# Side-chain swaps in a minibinder against DhaM

The starting design was an 88-residue minibinder that laid its second and third helices, and the loop between them, against a mostly helical surface. That surface belonged to our target, DhaM, the phosphoryl donor subunit of dihydroxyacetone kinase from Alicyclobacillus.

Target sequence: MDGAGIVIVSHSGKLSTGLAELLHQVAPNVQVAVASASSETLGTSAESIRSAIFEMPQSHHVIVLFDLGSSLLNAEVALELLDSATQARVHLVDAPLVEGAVAAAVALQSGLSWEEAVRQAQSARMTPKIAT

Starting binder: SRGRELVERMREAAREFLRENPGEVSIEIYVTAIVIRFRLAEQFPDKRRRIYRLIVENLDRILARIPPDTPFAEESRLLREYAEEQAR

In silico complex, binder last:
Amino acid sequence: MDGAGIVIVSHSGKLSTGLAELLHQVAPNVQVAVASASSETLGTSAESIRSAIFEMPQSHHVIVLFDLGSSLLNAEVALELLDSATQARVHLVDAPLVEGAVAAAVALQSGLSWEEAVRQAQSARMTPKIAT
Amino acid sequence: SRGRELVERMREAAREFLRENPGEVSIEIYVTAIVIRFRLAEQFPDKRRRIYRLIVENLDRILARIPPDTPFAEESRLLREYAEEQAR
């Protein structure tokens, strides 16, 4: 089974770094990289995202989480610049950033596959924080 | 189930503790991870032992940071005992 890592794309470097620190507390063996989408140009932000993806071993799948729709746009541009083999192992996941990242990281640390980590991140969309 | 009951009791005690101790962000993330892991252990029996070992580790982190004579510490020790049995 191929390993997996997480890339956090955010307009705020403090947000992404803080989230990475939280993930490390509960999932220390899961590789997490941060990418900035704070640049005024799409090319510069896309290059930051590409760089974070390449921090992961080539045998790993990469789960990409983002905070806002424009971070998604930057991630999509970054993916278009990758070769096809790399694209096949990079996964843009539509999930709440914090809850999704925690769920994905915990799943990976628990020995689950990258596919299940993606499903766990996506399921965070269904869990309201204001319950009952 | 016994596990579900213990997890819910620990969560409630944690909520009360954090209400009075709001600066303990690290404790909240460990509690969150325990809840997720409990659910995953129910879904993935082949990973159960590994998951419960991680739950024990998270509970040890919590217990090291809170006063030992609180309801939260008591519930955490009860859940830890259960998790240790499940991890065997």
């Amino acid at each position: 089974m191929d390993g997996a890592g997480i890339v956090i794309v955010s307009h705020s470097g403090k947000l992404s770094t803080g989230l990475a620190e939280l993930l490390h507390q509960v999932a220390p063996n899961v590789q997490v990289a941060v990418a900035s989408a704070s640049s005024e140009t799409l090319g510069t932000s896309a290059e930051s995202i590409r760089s974070a993806i390449f921090e992961m071993p080539q045998s790993h799948h990469v789960i990409v989480l983002f905070d806002l729709g424009s971070s998604l746009l930057n991630a999509e541009v970054a993916l278009e610049l990758l070769d096809s083999a790399t694209q096949a192992r990079v996964h843009l996941v539509d999930a709440p950033l914090v809850e999704g990242a925690v769920a994905a990281a915990v799943a990976l640390q628990s020995g689950l596959s990258w596919e299940e980590a993606v499903r766990q991140a996506q399921s965070a969309r269904m869990t309201p924080k204001i319950a009952t | 189930s016994r596990g579900r009951e213990l997890v819910e009791r620990m969560r409630e005690a944690a909520r009360e503790f954090l209400r009075e101790n709001p600066g303990e962000v690290s404790i909240e993330i460990y509690v969150t991870a325990i809840v997720i892991r409990f659910r995953l252990a129910e879904q993935f029996p082949d990973k159960r032992r590994r998951i419960y070992r991680l739950i024990v580790e998270n509970l040890d982190r919590i217990l090291a940071r809170i006063p030992p004579d609180t309801p939260f510490a008591e519930e955490s020790r009860l859940l830890r005992e259960y998790a240790e049995e499940q991890a065997r």

At one end of the interface, binder residues S26, I29, Y30 and A33 gathered around the target's Q25 and V26. In the middle, the binder's I36 and R37 met target V106. At the other end, its L40, F44 and third helix covered the region around target S110 and L112.

All structures and binding changes here were computed, with nothing measured at the bench. Each mutant was built on the best design so far, which I'll call the reference.

## L to N at position 40

This swap was predicted to stabilize the complex. The leucine, on the second helix, had rested against target A107, L112 and Q120. Asparagine gave up A107, kept L112 and hydrogen-bonded to Q120, so its amide may have suited this partly polar spot. The mutant became the reference.

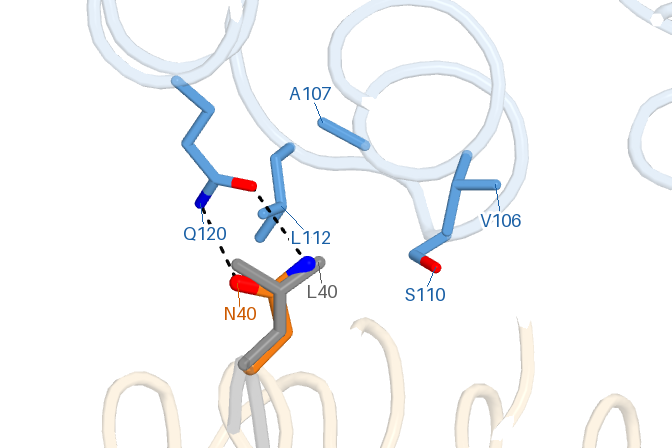
L to N at position 40, with the old side chain gray, the new one orange, and target V106, A107, S110, L112 and Q120 blue. Each close-up shows one of several predicted models, with close polar atoms joined by dashes; the text goes by what most predictions agree on, which may be fewer bonds.

## L to F at position 54

This mutant was expected to associate less readily than the reference. On the third helix, phenylalanine touched target Q109 and S110, just as leucine had. Far away, binder I29 lost a contact with target Q25, hinting that the larger ring shifted how the binder sat.

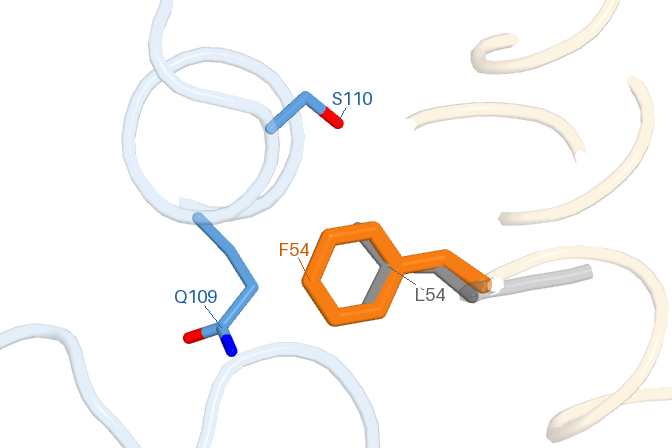
L to F at position 54, beside target Q109 and S110.

## F to Y at position 38

This swap had essentially no effect on predicted binding. Although it lay on the second helix, neither ring made a lasting contact with DhaM, so the added hydroxyl presumably had little to offer. The reference kept its phenylalanine.

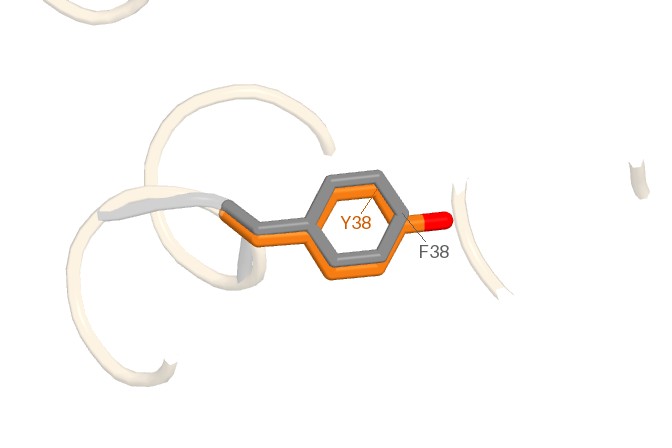
F to Y at position 38, with no target residue near enough to draw.

## F to Y at position 44

Relative to the reference, this swap made the modelled interaction weaker. In the binder's loop, tyrosine kept phenylalanine's packing against target L112 and E116 and added a hydrogen bond to E116, while binder I29 let go of target Q25. A hydroxyl must shed water to make such a bond, and perhaps that cost was not repaid.

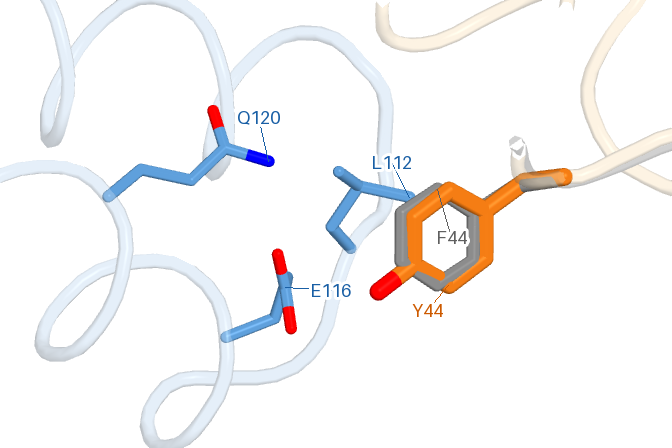
F to Y at position 44, near target L112, E116 and Q120.

## A to F at position 33 and N to Q at position 40

With these swaps, the mutant ranked far below the reference as a predicted binder. Alanine had sat against target V26, and asparagine against target L112 and Q120, but now the binder could not be placed reliably. Both side chains grew, so crowding was plausible, though neither swap could be singled out.

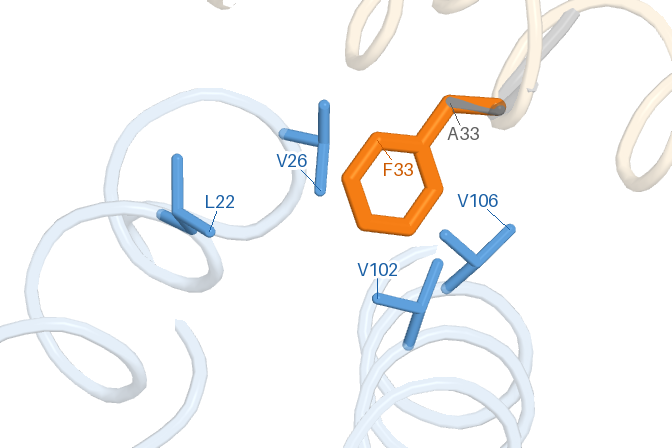
A to F at position 33, laid onto the earlier design's pose, with target L22, V26, V102 and V106.

## Y to P at position 30

This swap was predicted to destabilize the complex severely. Tyrosine had lain across target Q25 and V26, whereas proline found no steady partner. Binder S26 and I29 both lost hold of target Q25, although I29 gained target L22. Proline lacks the backbone hydrogen that a helix relies on, so it probably distorted this stretch.

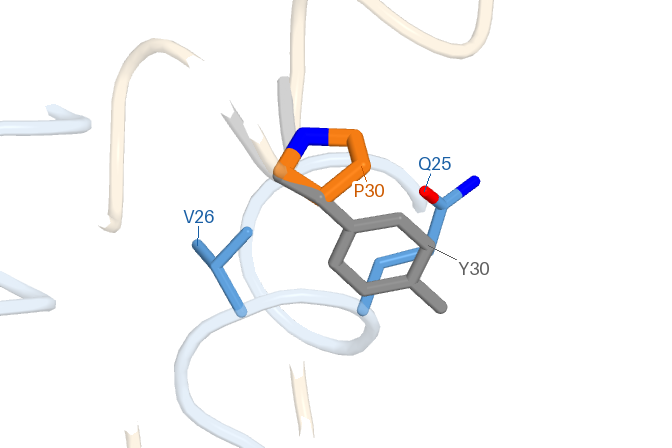
Y to P at position 30, beside target Q25 and V26.

## N to H at position 40 and I to H at position 51

This mutant was expected to associate far less readily than the reference. Asparagine had bonded to target Q120, and isoleucine, on the third helix, had leaned on target S110. With two histidine rings in their places, no trustworthy arrangement emerged, leaving no contacts to tell us which swap mattered.

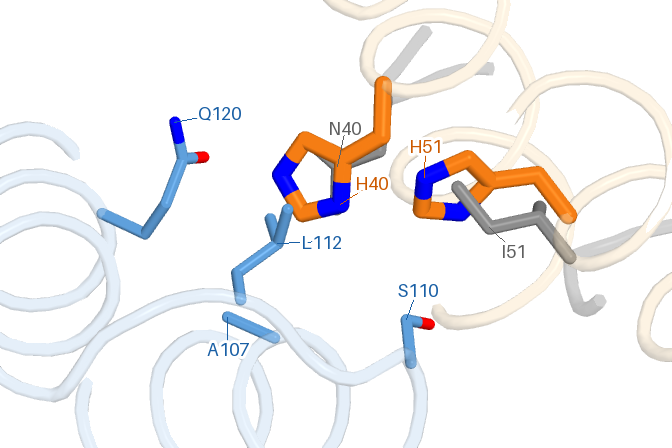
N to H at position 40 and I to H at position 51, with target A107, S110, L112 and Q120.

## A to E at position 33 and K to S at position 47

Together, these swaps greatly weakened predicted binding, and the binder's placement became uncertain. Alanine had touched target V26, and lysine target L112. A charge beside a greasy valine could have been costly, as could a serine too short to reach the leucine, but the effects were not separated.

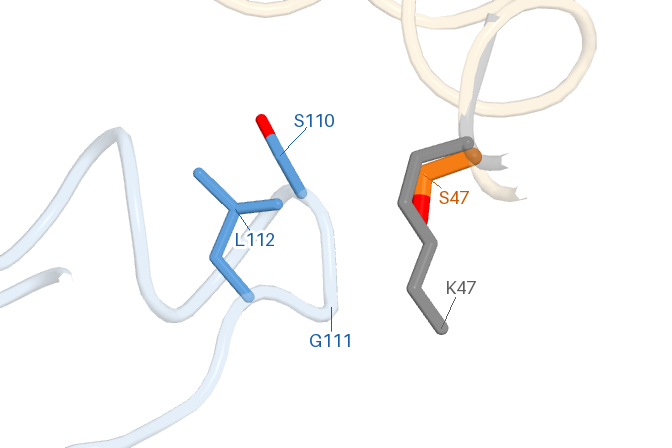
K to S at position 47, laid onto the earlier design's pose, with target S110, G111 and L112.

## Y to T at position 30 and Q to K at position 43

Relative to the reference, this pair made the computed interaction neither clearly stronger nor weaker. Threonine only grazed target V26, where tyrosine had covered both Q25 and V26, and binder I29 traded target Q25 for L22. Meanwhile, lysine turned glutamine's glancing contact with target E116 into a salt bridge. A gain may have offset a loss, or both may have mattered little. Neither swap was kept.

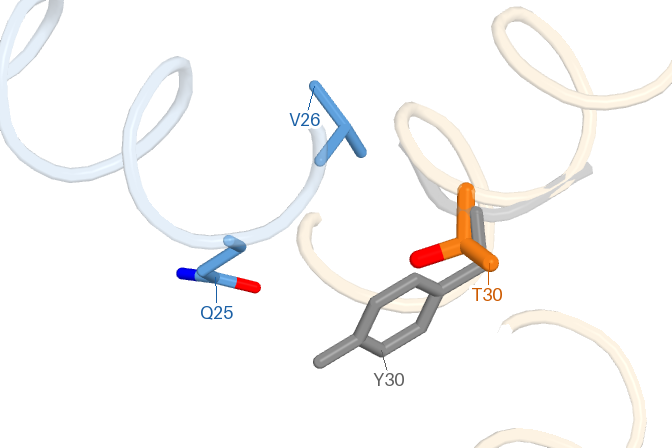
Y to T at position 30, next to target Q25 and V26.

## K to Y at position 47

With this swap, the mutant fell far below the reference in predicted binding. Tyrosine kept lysine's contact with target L112 and added G111. Elsewhere, binder I29 reached target L22, while binder Q43 and R50 gained hydrogen bonds to target Q120 and the S110 backbone, respectively. Binder N40, however, came off target L112. That loss may have mattered, but the contacts alone did not explain so large a drop.

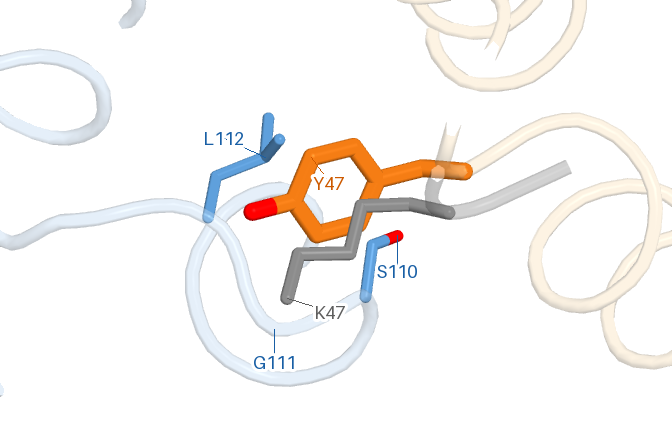
K to Y at position 47, beside target S110, G111 and L112.

## N to T at position 40

This swap was predicted to destabilize the complex sharply. Like asparagine, threonine touched target L112 and hydrogen-bonded to Q120, and the only contact lost was between binder I29 and target Q25. Threonine branches close to the backbone and may have fitted the helix poorly, but the contacts offered little explanation.

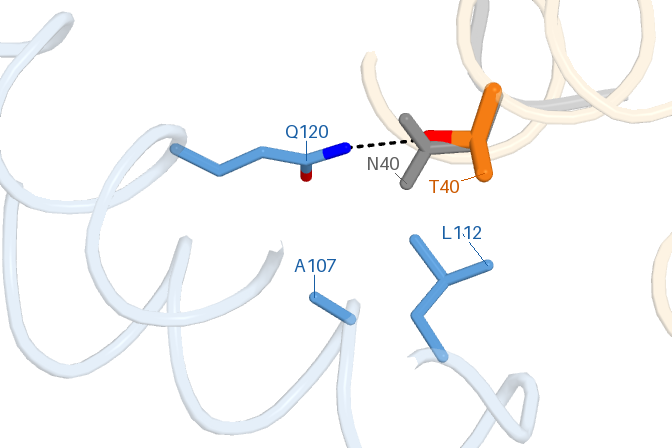
N to T at position 40, with target A107, L112 and Q120.

## F to K at position 44 and L to K at position 54

This mutant was expected to associate much less readily than the reference. Phenylalanine had covered target L112 and E116, and leucine target Q109 and S110. With lysines at both sites, no dependable binding geometry was found. Trading two hydrophobic side chains for charged ones probably removed useful packing, though each swap's share remained unknown.

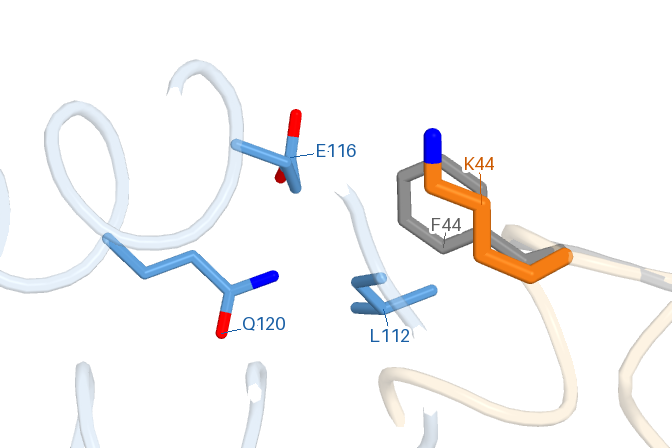
F to K at position 44, laid onto the earlier design's pose, with target L112, E116 and Q120.

## I to R at position 36

This swap left predicted binding about where it was. Isoleucine had met target V106 from the middle of the second helix, and arginine met target A103 instead. Its long hydrocarbon stem may have supplied comparable packing. The reference stayed as it was.

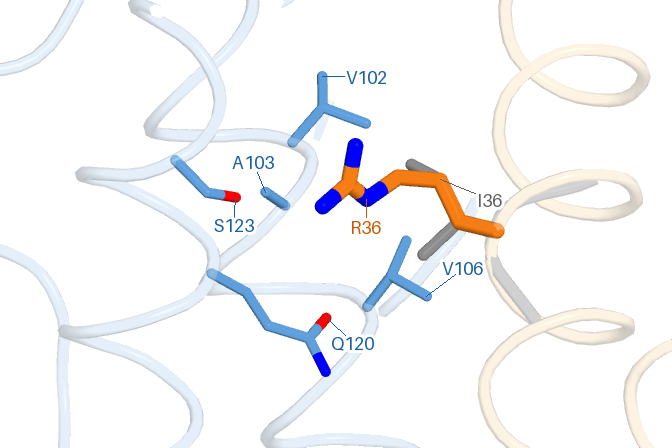
I to R at position 36, among target V102, A103, V106, Q120 and S123.

## K to T at position 47

Relative to the reference, this swap made the modelled interaction far weaker. Lysine had lain against target L112, but threonine merely brushed S110 and L112, and binder I29 lost target Q25. Since tyrosine had also fared badly, the site seemed to favor lysine's slender reach, its charge, or both.

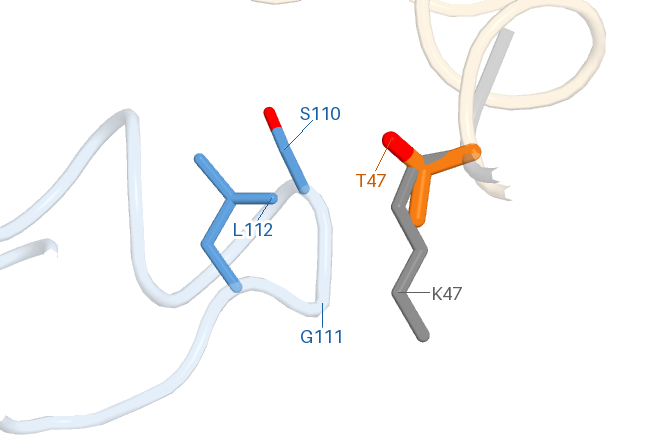
K to T at position 47, near target S110, G111 and L112.

## I to F at position 29

With this swap, the mutant ranked alongside the reference as a predicted binder. Isoleucine had touched target Q25, V26 and V102. Phenylalanine left Q25 and spread across target L22, L23, V26, V98 and V102. The wider hydrophobic footprint brought no evident benefit, for reasons the contacts did not reveal, and the swap was not kept.

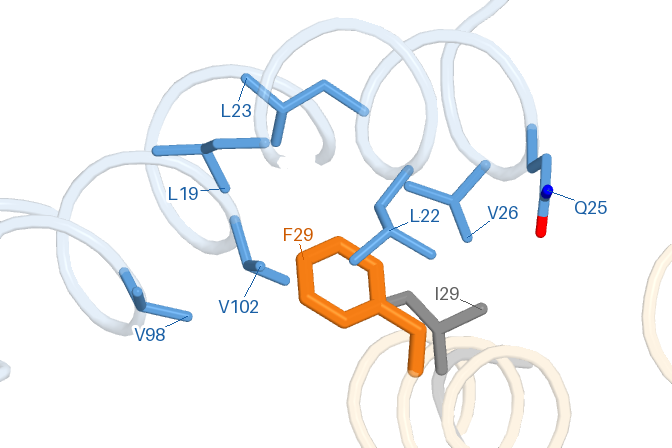
I to F at position 29, among target residues including L22, L23, V26, V98 and V102.

## I to V at position 29 and R to F at position 37

These swaps were predicted to stabilize the complex greatly. Valine kept target V26 and exchanged Q25 and V102 for L22. Phenylalanine gave up arginine's hydrogen bond to the target's V26 backbone, held on to V106 and reached Q109. Binder N40 gained a hydrogen bond to target S110, which binder L54 no longer touched.

An aromatic ring may have suited target V106 better than a charged side chain, while the smaller valine may have let the helix settle. Neither was tested alone, so the credit went to the pair, and this mutant became the reference.

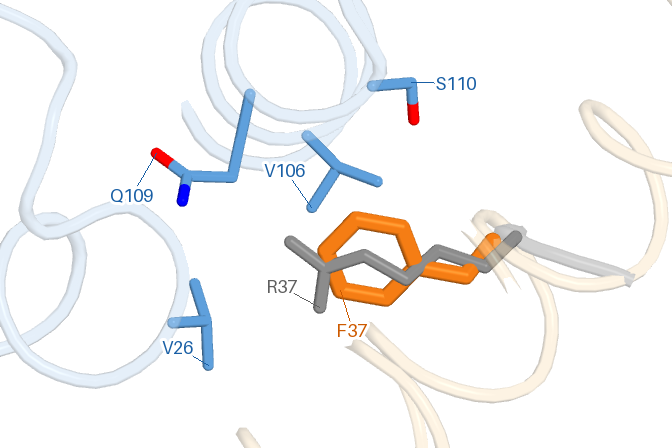
R to F at position 37, with target V26, V106, Q109 and S110.

## S to N at position 26

This mutant was expected to associate about as readily as the new reference. Early in the second helix, serine and asparagine each hydrogen-bonded to target Q25, which suggested that either small polar side chain could do the job. Serine stayed.

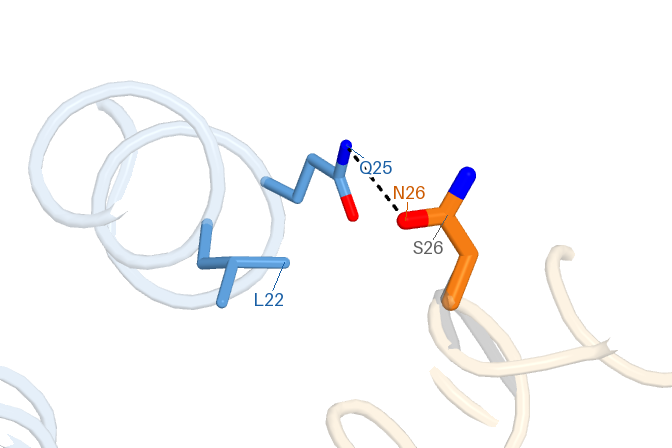
S to N at position 26, beside target L22 and Q25.

## The final design and what the predictions favored

The best design overall carried L to N at position 40, I to V at position 29 and R to F at position 37. Its predicted binding was far better than the starting design's, and its interface was modelled with confidence.

Final binder: SRGRELVERMREAAREFLRENPGEVSIEVYVTAIVIFFRNAEQFPDKRRRIYRLIVENLDRILARIPPDTPFAEESRLLREYAEEQAR

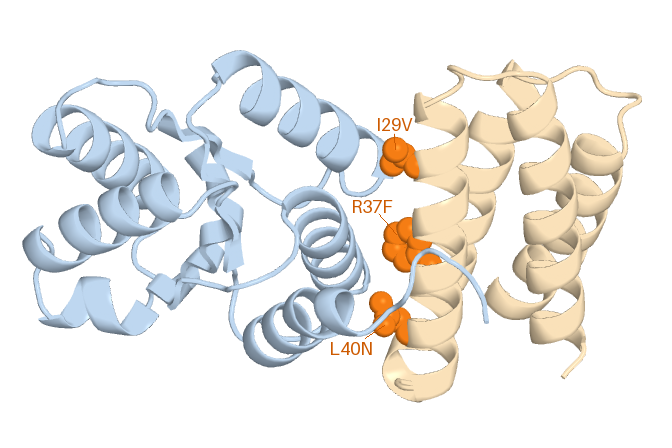
The whole final complex, with the target pale blue, the binder pale orange and the side chains that differ from the start as orange spheres.

So what did DhaM want from a binder? Along the target's L22, V26 and V106, the predictions favored hydrophobic partners, best of all binder V29 together with F37, with a small A33 between them. Toward the target's S110, L112 and Q120, they favored asparagine at binder position 40, which combined packing with hydrogen bonds. Nearby, they preferred phenylalanine at binder position 44, a long, flexible lysine at 47 and leucine at 54. Binder positions 26, 36 and 38 each tolerated the one alternative tried.

The predictions argued against proline at binder position 30, threonine at 40, tyrosine at 44, tyrosine or threonine at 47, and phenylalanine at 54. Bulk or charge at 33, glutamine or histidine at 40, histidine at 51 and lysines at 44 and 54 also looked risky, though only paired swaps tested them. On this surface, extra contacts alone did not assure better predicted binding, and the size and shape of each side chain seemed to matter more.